Design review of a minibinder against the KBTBD12 BACK domain

The starting design was a 79-residue minibinder that laid its first and third helices against the BACK domain of human Kelch repeat and BTB domain-containing protein 12 (KBTBD12). All structures and binding effects described here were computed, and none has been tested experimentally.

Target sequence: CLGIYYFAKQIGAEDLSDRSKKYLYQHFAEVSLHEEILEIEVHQFLTLIKSDDLNISREESILDLVLRWVNHNKELRTVHLVELLKQVRLELVNPSFLRQALR

Starting binder sequence: SLPKPIVAKVLLERQREAARRRGNKRLERYLEEQLREFDEIAKSDEPDAADRMIDIALAAHDVYKEVRRREERERAANQ

Predicted structure:
């Protein structure tokens, strides 16, 4: 299993192996729940969220991760919220999930 | 706490953009009207402005998903 902290360091690096990327994106729902992913710096996090490989993941999981990442350091990260949300296909999110997230 | 009206606004904008890409002009115009109402409430001093803004976005999302569901049924019936 790929370590979350190694994944976080490798997302922004040009030498991340394609095999490690493929494994991570195939298991995104599970990996996104690990607290270590919340420590990724903004550049690396944006790279993760913008990846076309995330299109096979549930959009609710992606939204949940974005919100949790911003909340982990709101002072420094809230300025990026709009840019991150624009990468999420919010129109695909289940209405019940969205109500829970906004209420 | 998370600024939920920001999420609500981005949702409305994405719905409007998606309706535009799909060529659904009636849905696009409806969503433009919702965005205008959203913005008017955002400028108000009403104590429930944030809740009303979120209500607008959630109601619009229900409409968006219903239209999408009808479009998908029509496409499936034509196959």
């Amino acid at each position: 299993c790929l370590g979350i902290y190694y994944f976080a360091k490798q997302i922004g690096a040009e030498d991340l192996s394609d095999r490690s990327k493929k494994y991570l994106y195939q298991h995104f729902a599970e990996v996104s729940l690990h607290e270590e992913i919340l420590e990724i710096e903004v550049h690396q996090f944006l790279t993760l969220i913008k990846s076309d490989d995330l299109n096979i993941s549930r959009e609710e999981s992606i939204l949940d991760l974005v919100l949790r990442w911003v909340n982990h350091n709101k002072e420094l990260r809230t300025v990026h919220l709009v840019e991150l949300l624009k990468q999420v296909r919010l129109e695909l999110v289940n209405p019940s999930f969205l109500r829970q997230a906004l209420r | 706490s998370l600024p939920k009206p920001i999420v609500a606004k981005v949702l409305l904008e994405r719905q409007r953009e998606a309706a535009r890409r799909r060529g659904n002009k009636r849905l696009e115009r409806y969503l433009e009207e919702q965005l205008r109402e959203f913005d008017e409430i955002a400028k108000s001093d009403e104590p429930d402005a944030a809740d009303r803004m979120i209500d607008i976005a959630l109601a619009a999302h229900d409409v968006y998903k219903e239209v999408r569901r009808r479009e998908e049924r029509e496409r499936a019936a034509n196959q």

On binder helix 1, Pro3, Ile6, Val7, Val10 and Leu11 covered a hydrophobic surface formed by target Leu81, Leu85, Leu90, Leu98 and Leu102. Binder Arg14 and Arg21 formed salt bridges with target Glu91. From helix 3, Leu58 and His61 met the target around Pro95 and Leu98, while binder Asp62 paired with target Arg99. Each design added binder mutations to the parent sequence, meaning the best one found up to that point.

The first design combined p.Ile6Asp, p.Leu11Ile and p.Tyr64Lys. Ile6 had rested on target Leu81, Leu11 on Leu90 and Leu98, and Tyr64 on Glu91. Predicted binding worsened greatly, and the parent sequence was kept. The binder could not be placed reliably, leaving no contacts to interpret. A charged aspartate facing a leucine was a plausible cause, but was not tested alone.

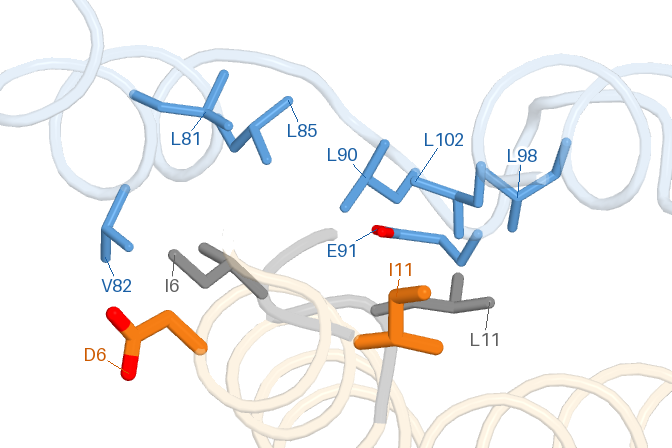
Binder p.Leu11Ile and p.Ile6Asp near target Leu81, Leu90 and Leu98, with old side chains gray, new ones orange and target residues blue. Dashes in these pictures mark polar contacts in a single prediction; the discussion ignores those that don't recur across predictions.

Next came p.Val10Ala, p.Leu11Val and p.Lys65Val. Val10 and Leu11 had together covered target Leu85, Leu90 and Leu98, while Lys65 touched target Pro95 and hydrogen-bonded to the Leu92 backbone. The modeled complex appeared slightly more stable, and this became the parent sequence. Ala10 retained only target Leu85, Val11 kept Leu90 and Leu98, and Val65 kept Pro95 without the hydrogen bond. Smaller nonpolar residues seemed adequate here, though the contacts did not explain the gain.

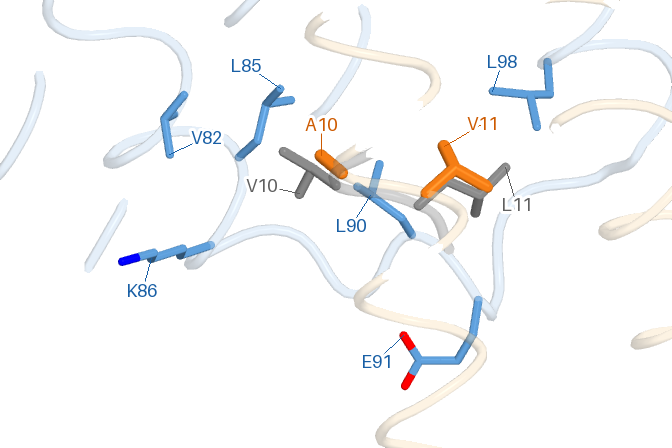
Binder p.Val10Ala and p.Leu11Val with target Leu85, Leu90 and Leu98.

The mutations p.Pro5Val, p.Gln15Asp and p.Asp62Glu replaced two residues with no lasting target contact and, at 62, the partner of target Arg99. Binding was predicted to be slightly better, and all three were carried forward. Glu62 preserved the salt bridge, Asp15 grazed target Glu91, and several helix 1 contacts shifted. No single mutation could be credited.

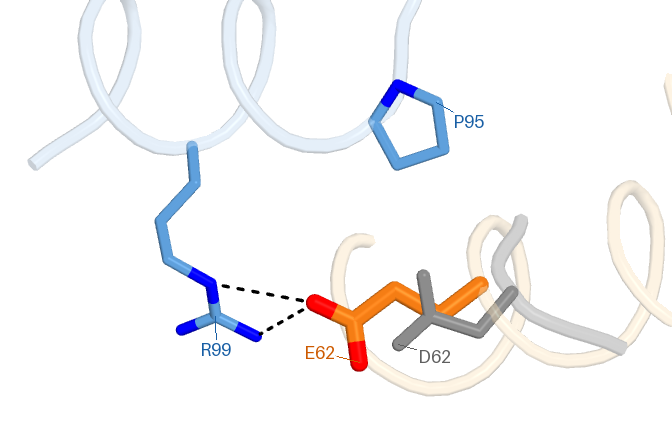
Binder p.Asp62Glu with target Pro95 and Arg99.

Another design made p.Arg14Ala, p.Leu58Glu and p.His61Met. Arg14 had hydrogen-bonded to the target backbone at Leu85 and Val88, and His61 at Val93, while Leu58 lay against target Leu98, Arg99 and Arg103. Predicted binding held, and the parent sequence stayed. Those hydrogen bonds vanished, but Glu58 formed a salt bridge with target Arg103 and Met61 still covered Pro95 and Leu98, so gains may have offset losses.

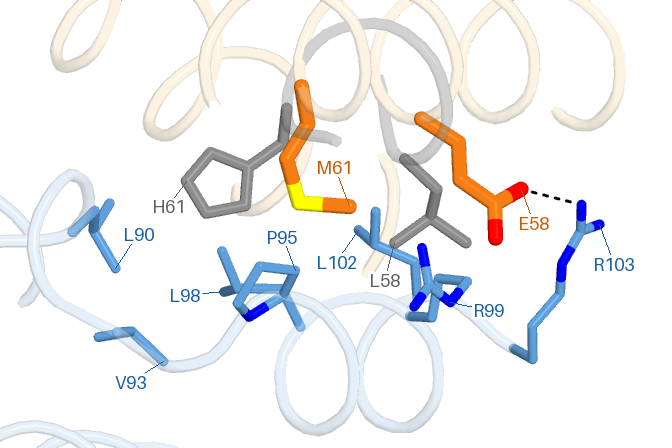
Binder p.His61Met and p.Leu58Glu with target Val93, Pro95, Leu98, Arg99 and Arg103.

The single mutation p.Val65Ile enlarged a residue resting on target Pro95. The modeled complex appeared about as stable as before, and the mutation was not kept. Isoleucine touched the same proline, suggesting that its extra carbon found little more to cover.

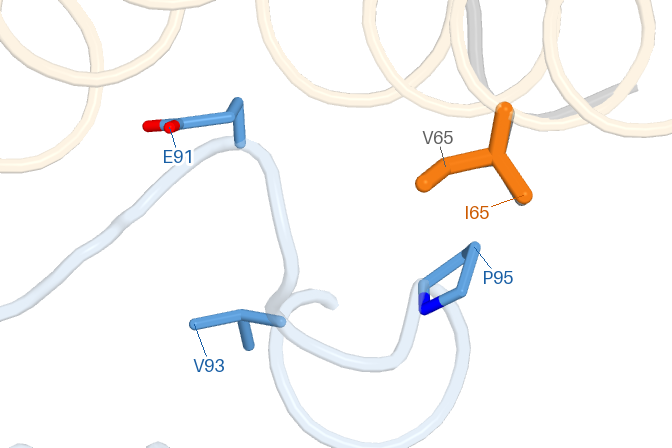
Binder p.Val65Ile with target Glu91, Val93 and Pro95.

The next design carried p.Pro3Ile, p.Tyr30Phe and p.Tyr64Phe. Pro3 had only brushed target Val70, Asn71, Thr78 and Leu81, Tyr30 on helix 2 had no consistent target contact, and Tyr64 leaned on target Glu91. Binding was predicted to be better, and this became the parent sequence. Ile3 settled against target Val70, Lys74 and Leu81, while neither phenylalanine gained a target contact. Fuller nonpolar packing at position 3 was the likeliest explanation, although it was not isolated.

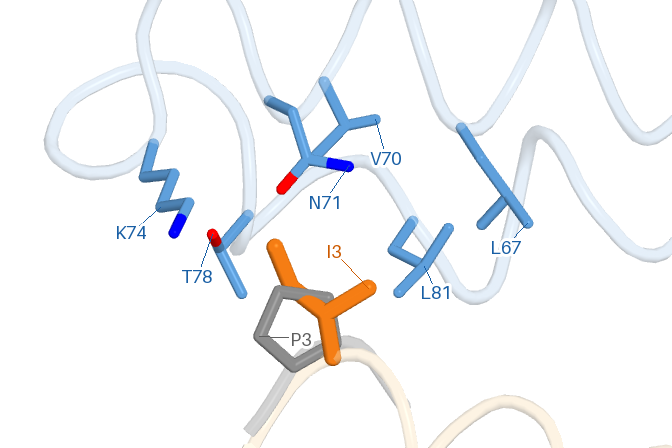
Binder p.Pro3Ile with target Val70, Lys74 and Leu81.

Then came p.Lys4Trp, p.Arg14Asn and p.Leu58Phe. Lys4 had bonded to the target backbone at Arg103, and Arg14 at Leu85 and Val88, while Leu58 touched target Leu98, Arg99 and Arg103. Predicted binding held, leaving the parent sequence in place. Asn14 hydrogen-bonded to target Glu91 instead, Trp4 reached target Leu67, Ala101 and Leu102, and Phe58 covered Leu98, Arg99 and Leu102. Aromatic packing may have compensated for the lost backbone bonds.

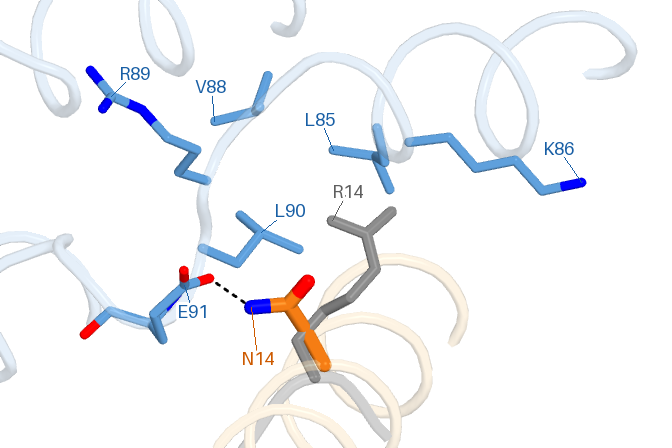
Binder p.Arg14Asn with target Leu85, Val88, Leu90 and Glu91.

On its own, p.Asp15Gln restored the starting residue where aspartate grazed target Glu91. The modeled complex appeared less stable, so Asp15 stayed. Gln15 made no lasting target contact, although binder Arg14 regained its salt bridge to Glu91. The contacts did not explain the decline.

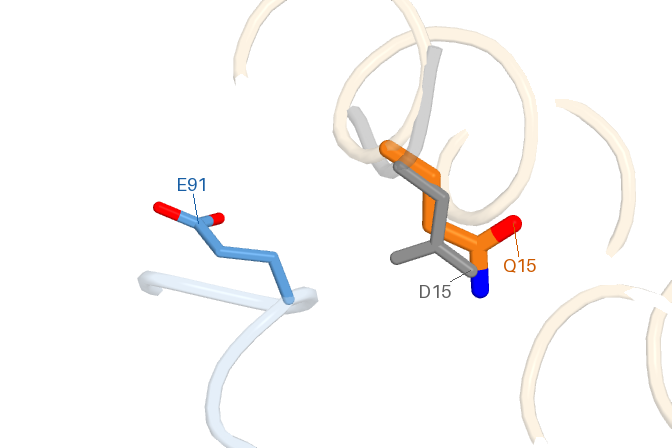
Binder p.Asp15Gln with target Glu91.

The following design made p.Ile3Thr, p.Lys4Gln and p.His61Gln. Ile3 had covered target Val70, Lys74 and Leu81, Lys4 had met Leu102 and Arg103, and His61 had contacted Glu91, Val93, Pro95 and Leu98. Binding was predicted to be poorer, and the design was dropped. Thr3 kept only target Leu81, Gln4 moved its backbone bond from target Arg103 to Leu102, and Gln61 lost target Glu91. Reduced packing at 3 or 61 may have contributed.

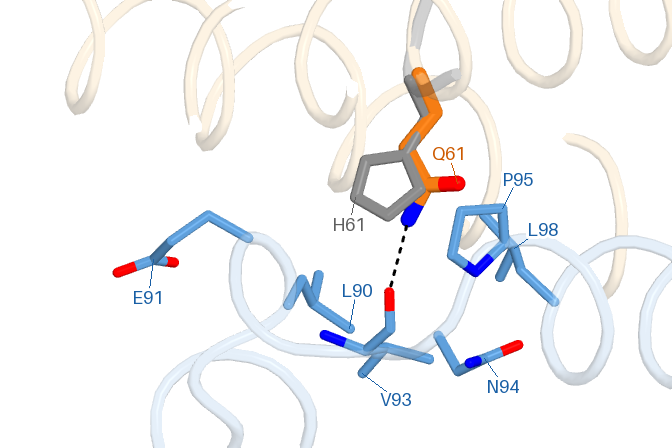
Binder p.His61Gln with target Glu91, Val93, Pro95 and Leu98.

On helix 1, p.Ile6Val, p.Arg14Phe and p.Asp15Lys changed the residues facing target Leu81, the Leu85 and Val88 backbone, and Glu91, respectively. Predicted binding worsened greatly, and none was kept. Val6 still met Leu81, but Phe14 lay on target Leu85, Lys86 and Leu90 without hydrogen bonds. Lys15 only skimmed the target, and binder Arg21 lost its salt bridge. The lost polar bonds or the charge reversal could have been responsible.

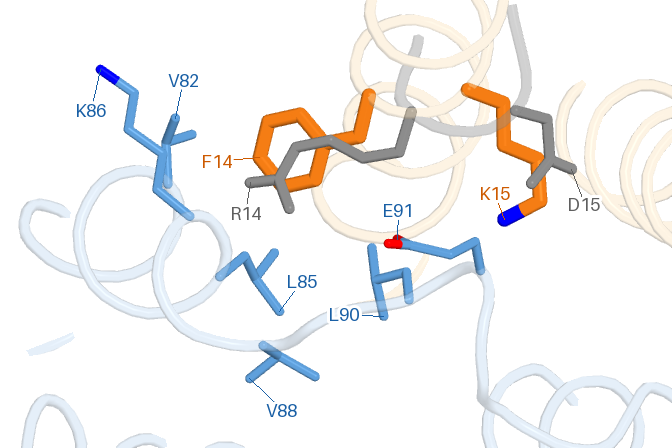
Binder p.Arg14Phe and p.Asp15Lys with target Leu85, Lys86, Leu90 and Glu91.

The lone mutation p.Arg14His replaced the arginine that bonded to the target backbone at Leu85 and Val88 and touched Lys86 and Leu90. The modeled complex appeared slightly more stable, and His14 entered the parent sequence. It preserved those contacts and added a hydrogen bond to target Glu91, while binder Ala10 regained Leu85. A compact ring able to donate and accept hydrogen bonds probably suited this mix of exposed backbone and side chains.

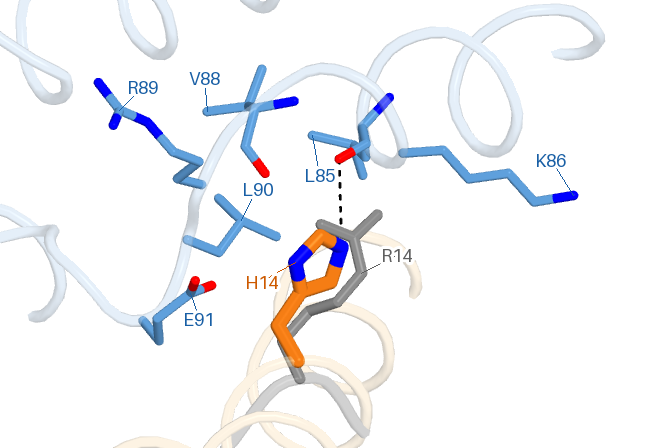
Binder p.Arg14His with target Leu85, Lys86, Val88, Leu90 and Glu91.

Next, p.His14Gln, p.Glu62Asp and p.Glu72Asp altered that histidine, the partner of target Arg99, and a helix 3 residue without regular target contact. Binding was predicted to be comparable, and the parent sequence stood. Gln14 bonded to the target backbone at Leu85, Val88 and Leu90, perhaps offsetting the lost Glu91 bond. The shorter Asp62 still reached Arg99.

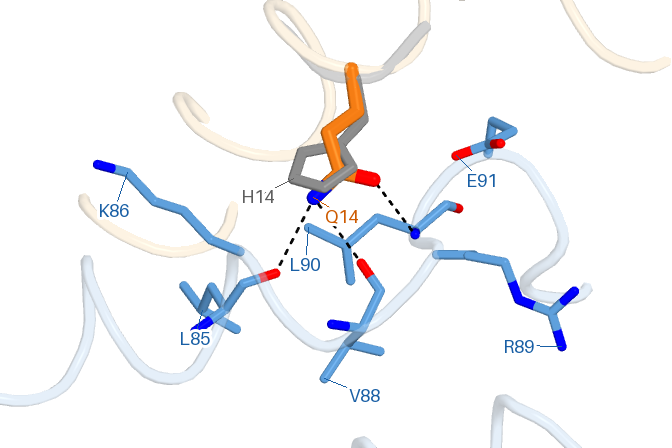
Binder p.His14Gln with target Leu85, Val88, Leu90 and Glu91.

The reversion p.Phe64Tyr returned a hydroxyl to the ring lying on target Glu91. Predicted binding held, and Phe64 stayed. Tyrosine made the same contact, though binder His14 lost its bond to target Val88. The hydroxyl seemed unimportant, suggesting that the earlier gain had come from the mutations accompanying p.Tyr64Phe.

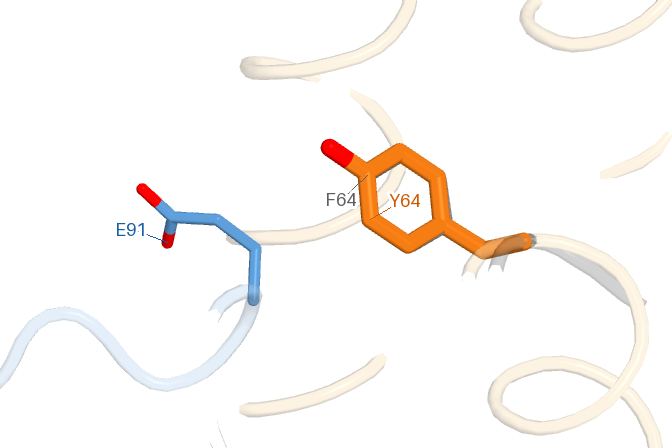
Binder p.Phe64Tyr with target Glu91.

Another design combined p.Lys4Tyr, p.His14Leu and p.Leu58Trp. Lys4 had hydrogen-bonded to target Arg103, and His14 to Leu85, Val88 and Glu91, while Leu58 covered target Leu98, Arg99 and Leu102. The modeled complex appeared less stable, and the design was set aside. Tyr4 rested on target Leu102 and Arg103, Leu14 touched only Leu90, and Trp58 gained no partners. Added bulk apparently failed to repay the lost hydrogen bonds.

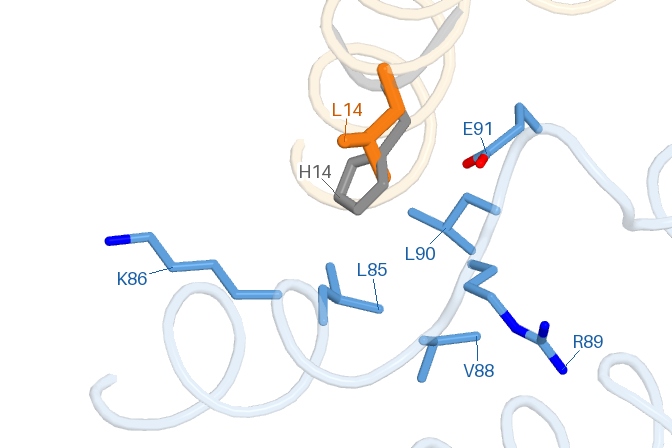
Binder p.His14Leu with target Leu85, Val88, Leu90 and Glu91.

By itself, p.Asp15Lys reversed the charge of a residue in marginal contact with target Glu91. Binding was predicted to be far poorer, and Asp15 was retained. Lys15 lay against Glu91 without a salt bridge, binder Val11 lost target Leu90, and His14 lost target Leu85 and Lys86. Lysine may have disturbed the seating of helix 1, despite the nearby opposite charge. It might also have accounted for the large decline when it accompanied Phe14.

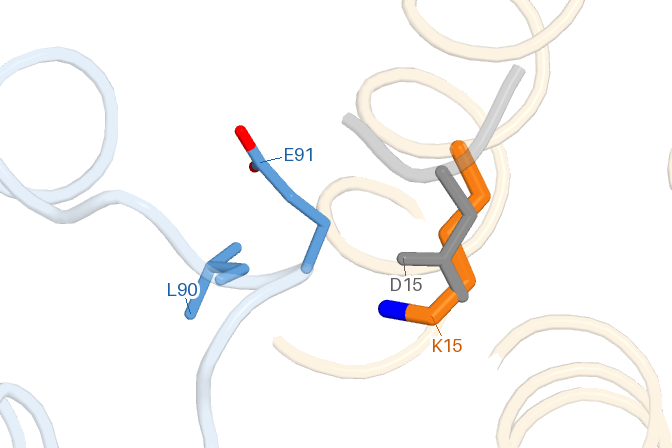
Binder p.Asp15Lys with target Leu90 and Glu91.

Tested alone, p.His14Gln replaced the ring bonded to target Leu85, Val88 and Glu91. Predicted binding held, and His14 remained. Glutamine again bonded to the target backbone at Leu85, Val88 and Leu90, although binder Arg21 lost its salt bridge. An amide seemed able to do much of the ring's work.

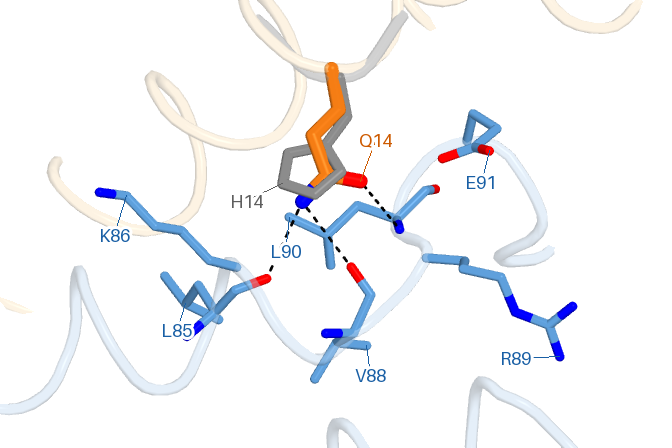
Binder p.His14Gln beside target Leu85, Val88 and Leu90.

The mutations p.Val11Leu, p.His14Gln and p.Asp45Gly changed the valine on target Leu90 and Leu98, the same histidine, and a loop residue with no persistent target contact. The modeled complex appeared about as stable as that of the parent sequence, which was kept. Leu11 met the same leucines and Gln14 repeated its backbone bonds, suggesting room for either aliphatic residue at 11.

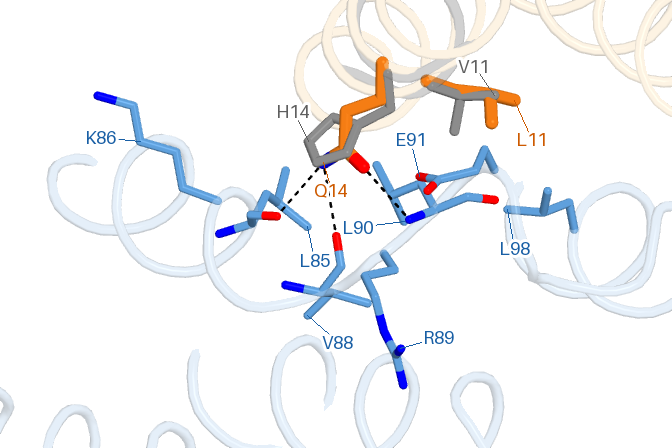
Binder p.His14Gln and p.Val11Leu with target Leu85, Val88, Leu90 and Leu98.

Then came p.Ala10Ser, p.Lys25Arg and p.Glu62Asp. Ala10 had touched target Leu85 and Glu62 had paired with Arg99, while Lys25 had no regular target partner. Binding was predicted to be comparable, and nothing was carried forward. Ser10 and Asp62 preserved those contacts and Arg25 added none, probably because size and charge changed little.

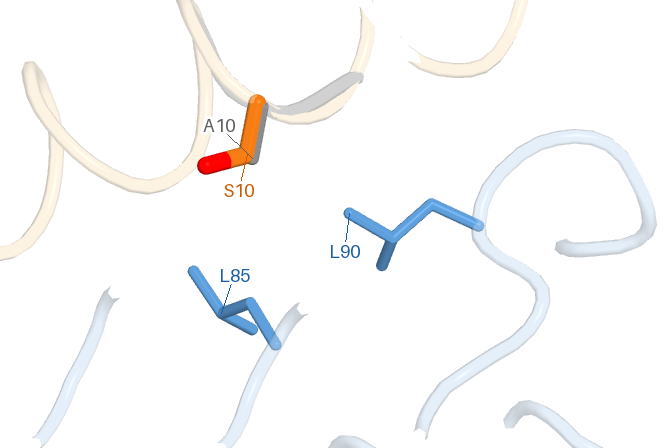
Binder p.Ala10Ser with target Leu85 and Leu90.

A further design made p.Leu2Ile, p.Glu32Arg and p.Ala42Gly. Leu2 had brushed target Thr78, and the other two sat on helix 2 without sustained target contact. Predicted binding held, and the parent sequence was unchanged. Ile2 likewise only brushed Thr78. Binder Ile3 lost target Val70 and His14 lost target Lys86, apparently at little net cost.

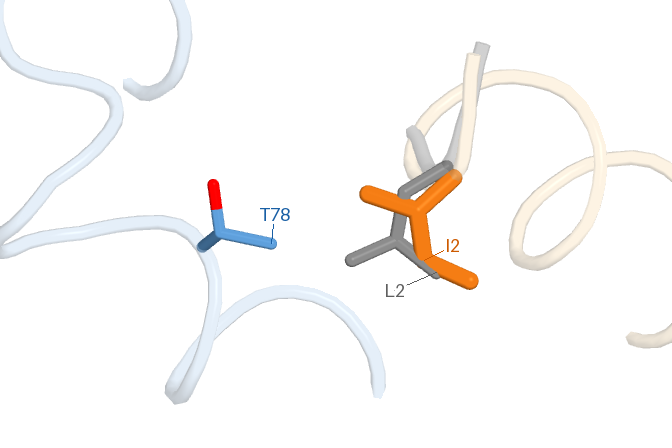
Binder p.Leu2Ile with target Thr78.

The best design overall was the one that introduced p.Arg14His. It also carried p.Pro3Ile, p.Pro5Val, p.Val10Ala, p.Leu11Val, p.Gln15Asp, p.Tyr30Phe, p.Asp62Glu, p.Tyr64Phe and p.Lys65Val. It was predicted to bind far better than the starting design, with a confidently modeled interface.

Best binder sequence: SLIKVIVAKAVLEHDREAARRRGNKRLERFLEEQLREFDEIAKSDEPDAADRMIDIALAAHEVFVEVRRREERERAANQ

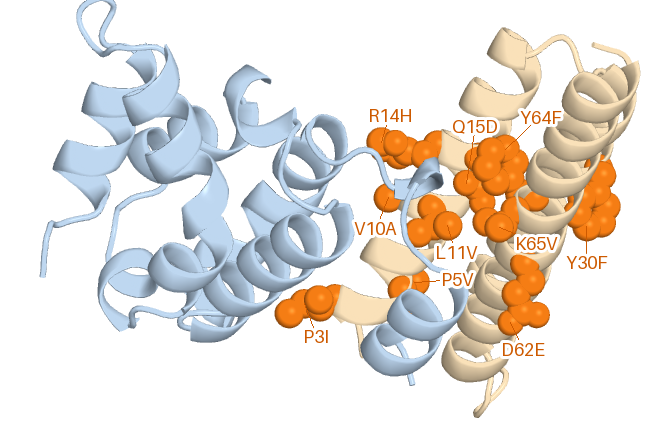
The whole final complex, with the target pale blue, the binder pale orange and side chains that differ from the start as orange spheres.

Taken together, the predictions favored aliphatic residues at binder positions 3, 6, 7 and 11, with a small residue at 10, covering the target's leucine-rich surface and reaching Val70. At 14 they favored a hydrogen-bond donor for the target backbone at Leu85 and Val88, with histidine slightly ahead of arginine and glutamine comparable to histidine. Alanine and asparagine were tolerated there alongside other mutations, so those bonds did not appear indispensable. At 15, aspartate was clearly preferred despite its minimal contact.

On helix 3, the favored arrangement put nonpolar residues at 54, 58 and 65 against target Leu102, Leu98 and Pro95, histidine at 61 by the target Val93 backbone, either acid at 62 opposite target Arg99, and phenylalanine or tyrosine at 64 on target Glu91. Binder Arg21 and Arg68 also engaged Glu91, and Lys4 bonded to the target Arg103 backbone. The predictions argued most directly against lysine at 15, and less strongly against glutamine there. Aspartate at 6, threonine at 3 and leucine or phenylalanine at 14 also merited caution, although each was seen only in combination with other mutations.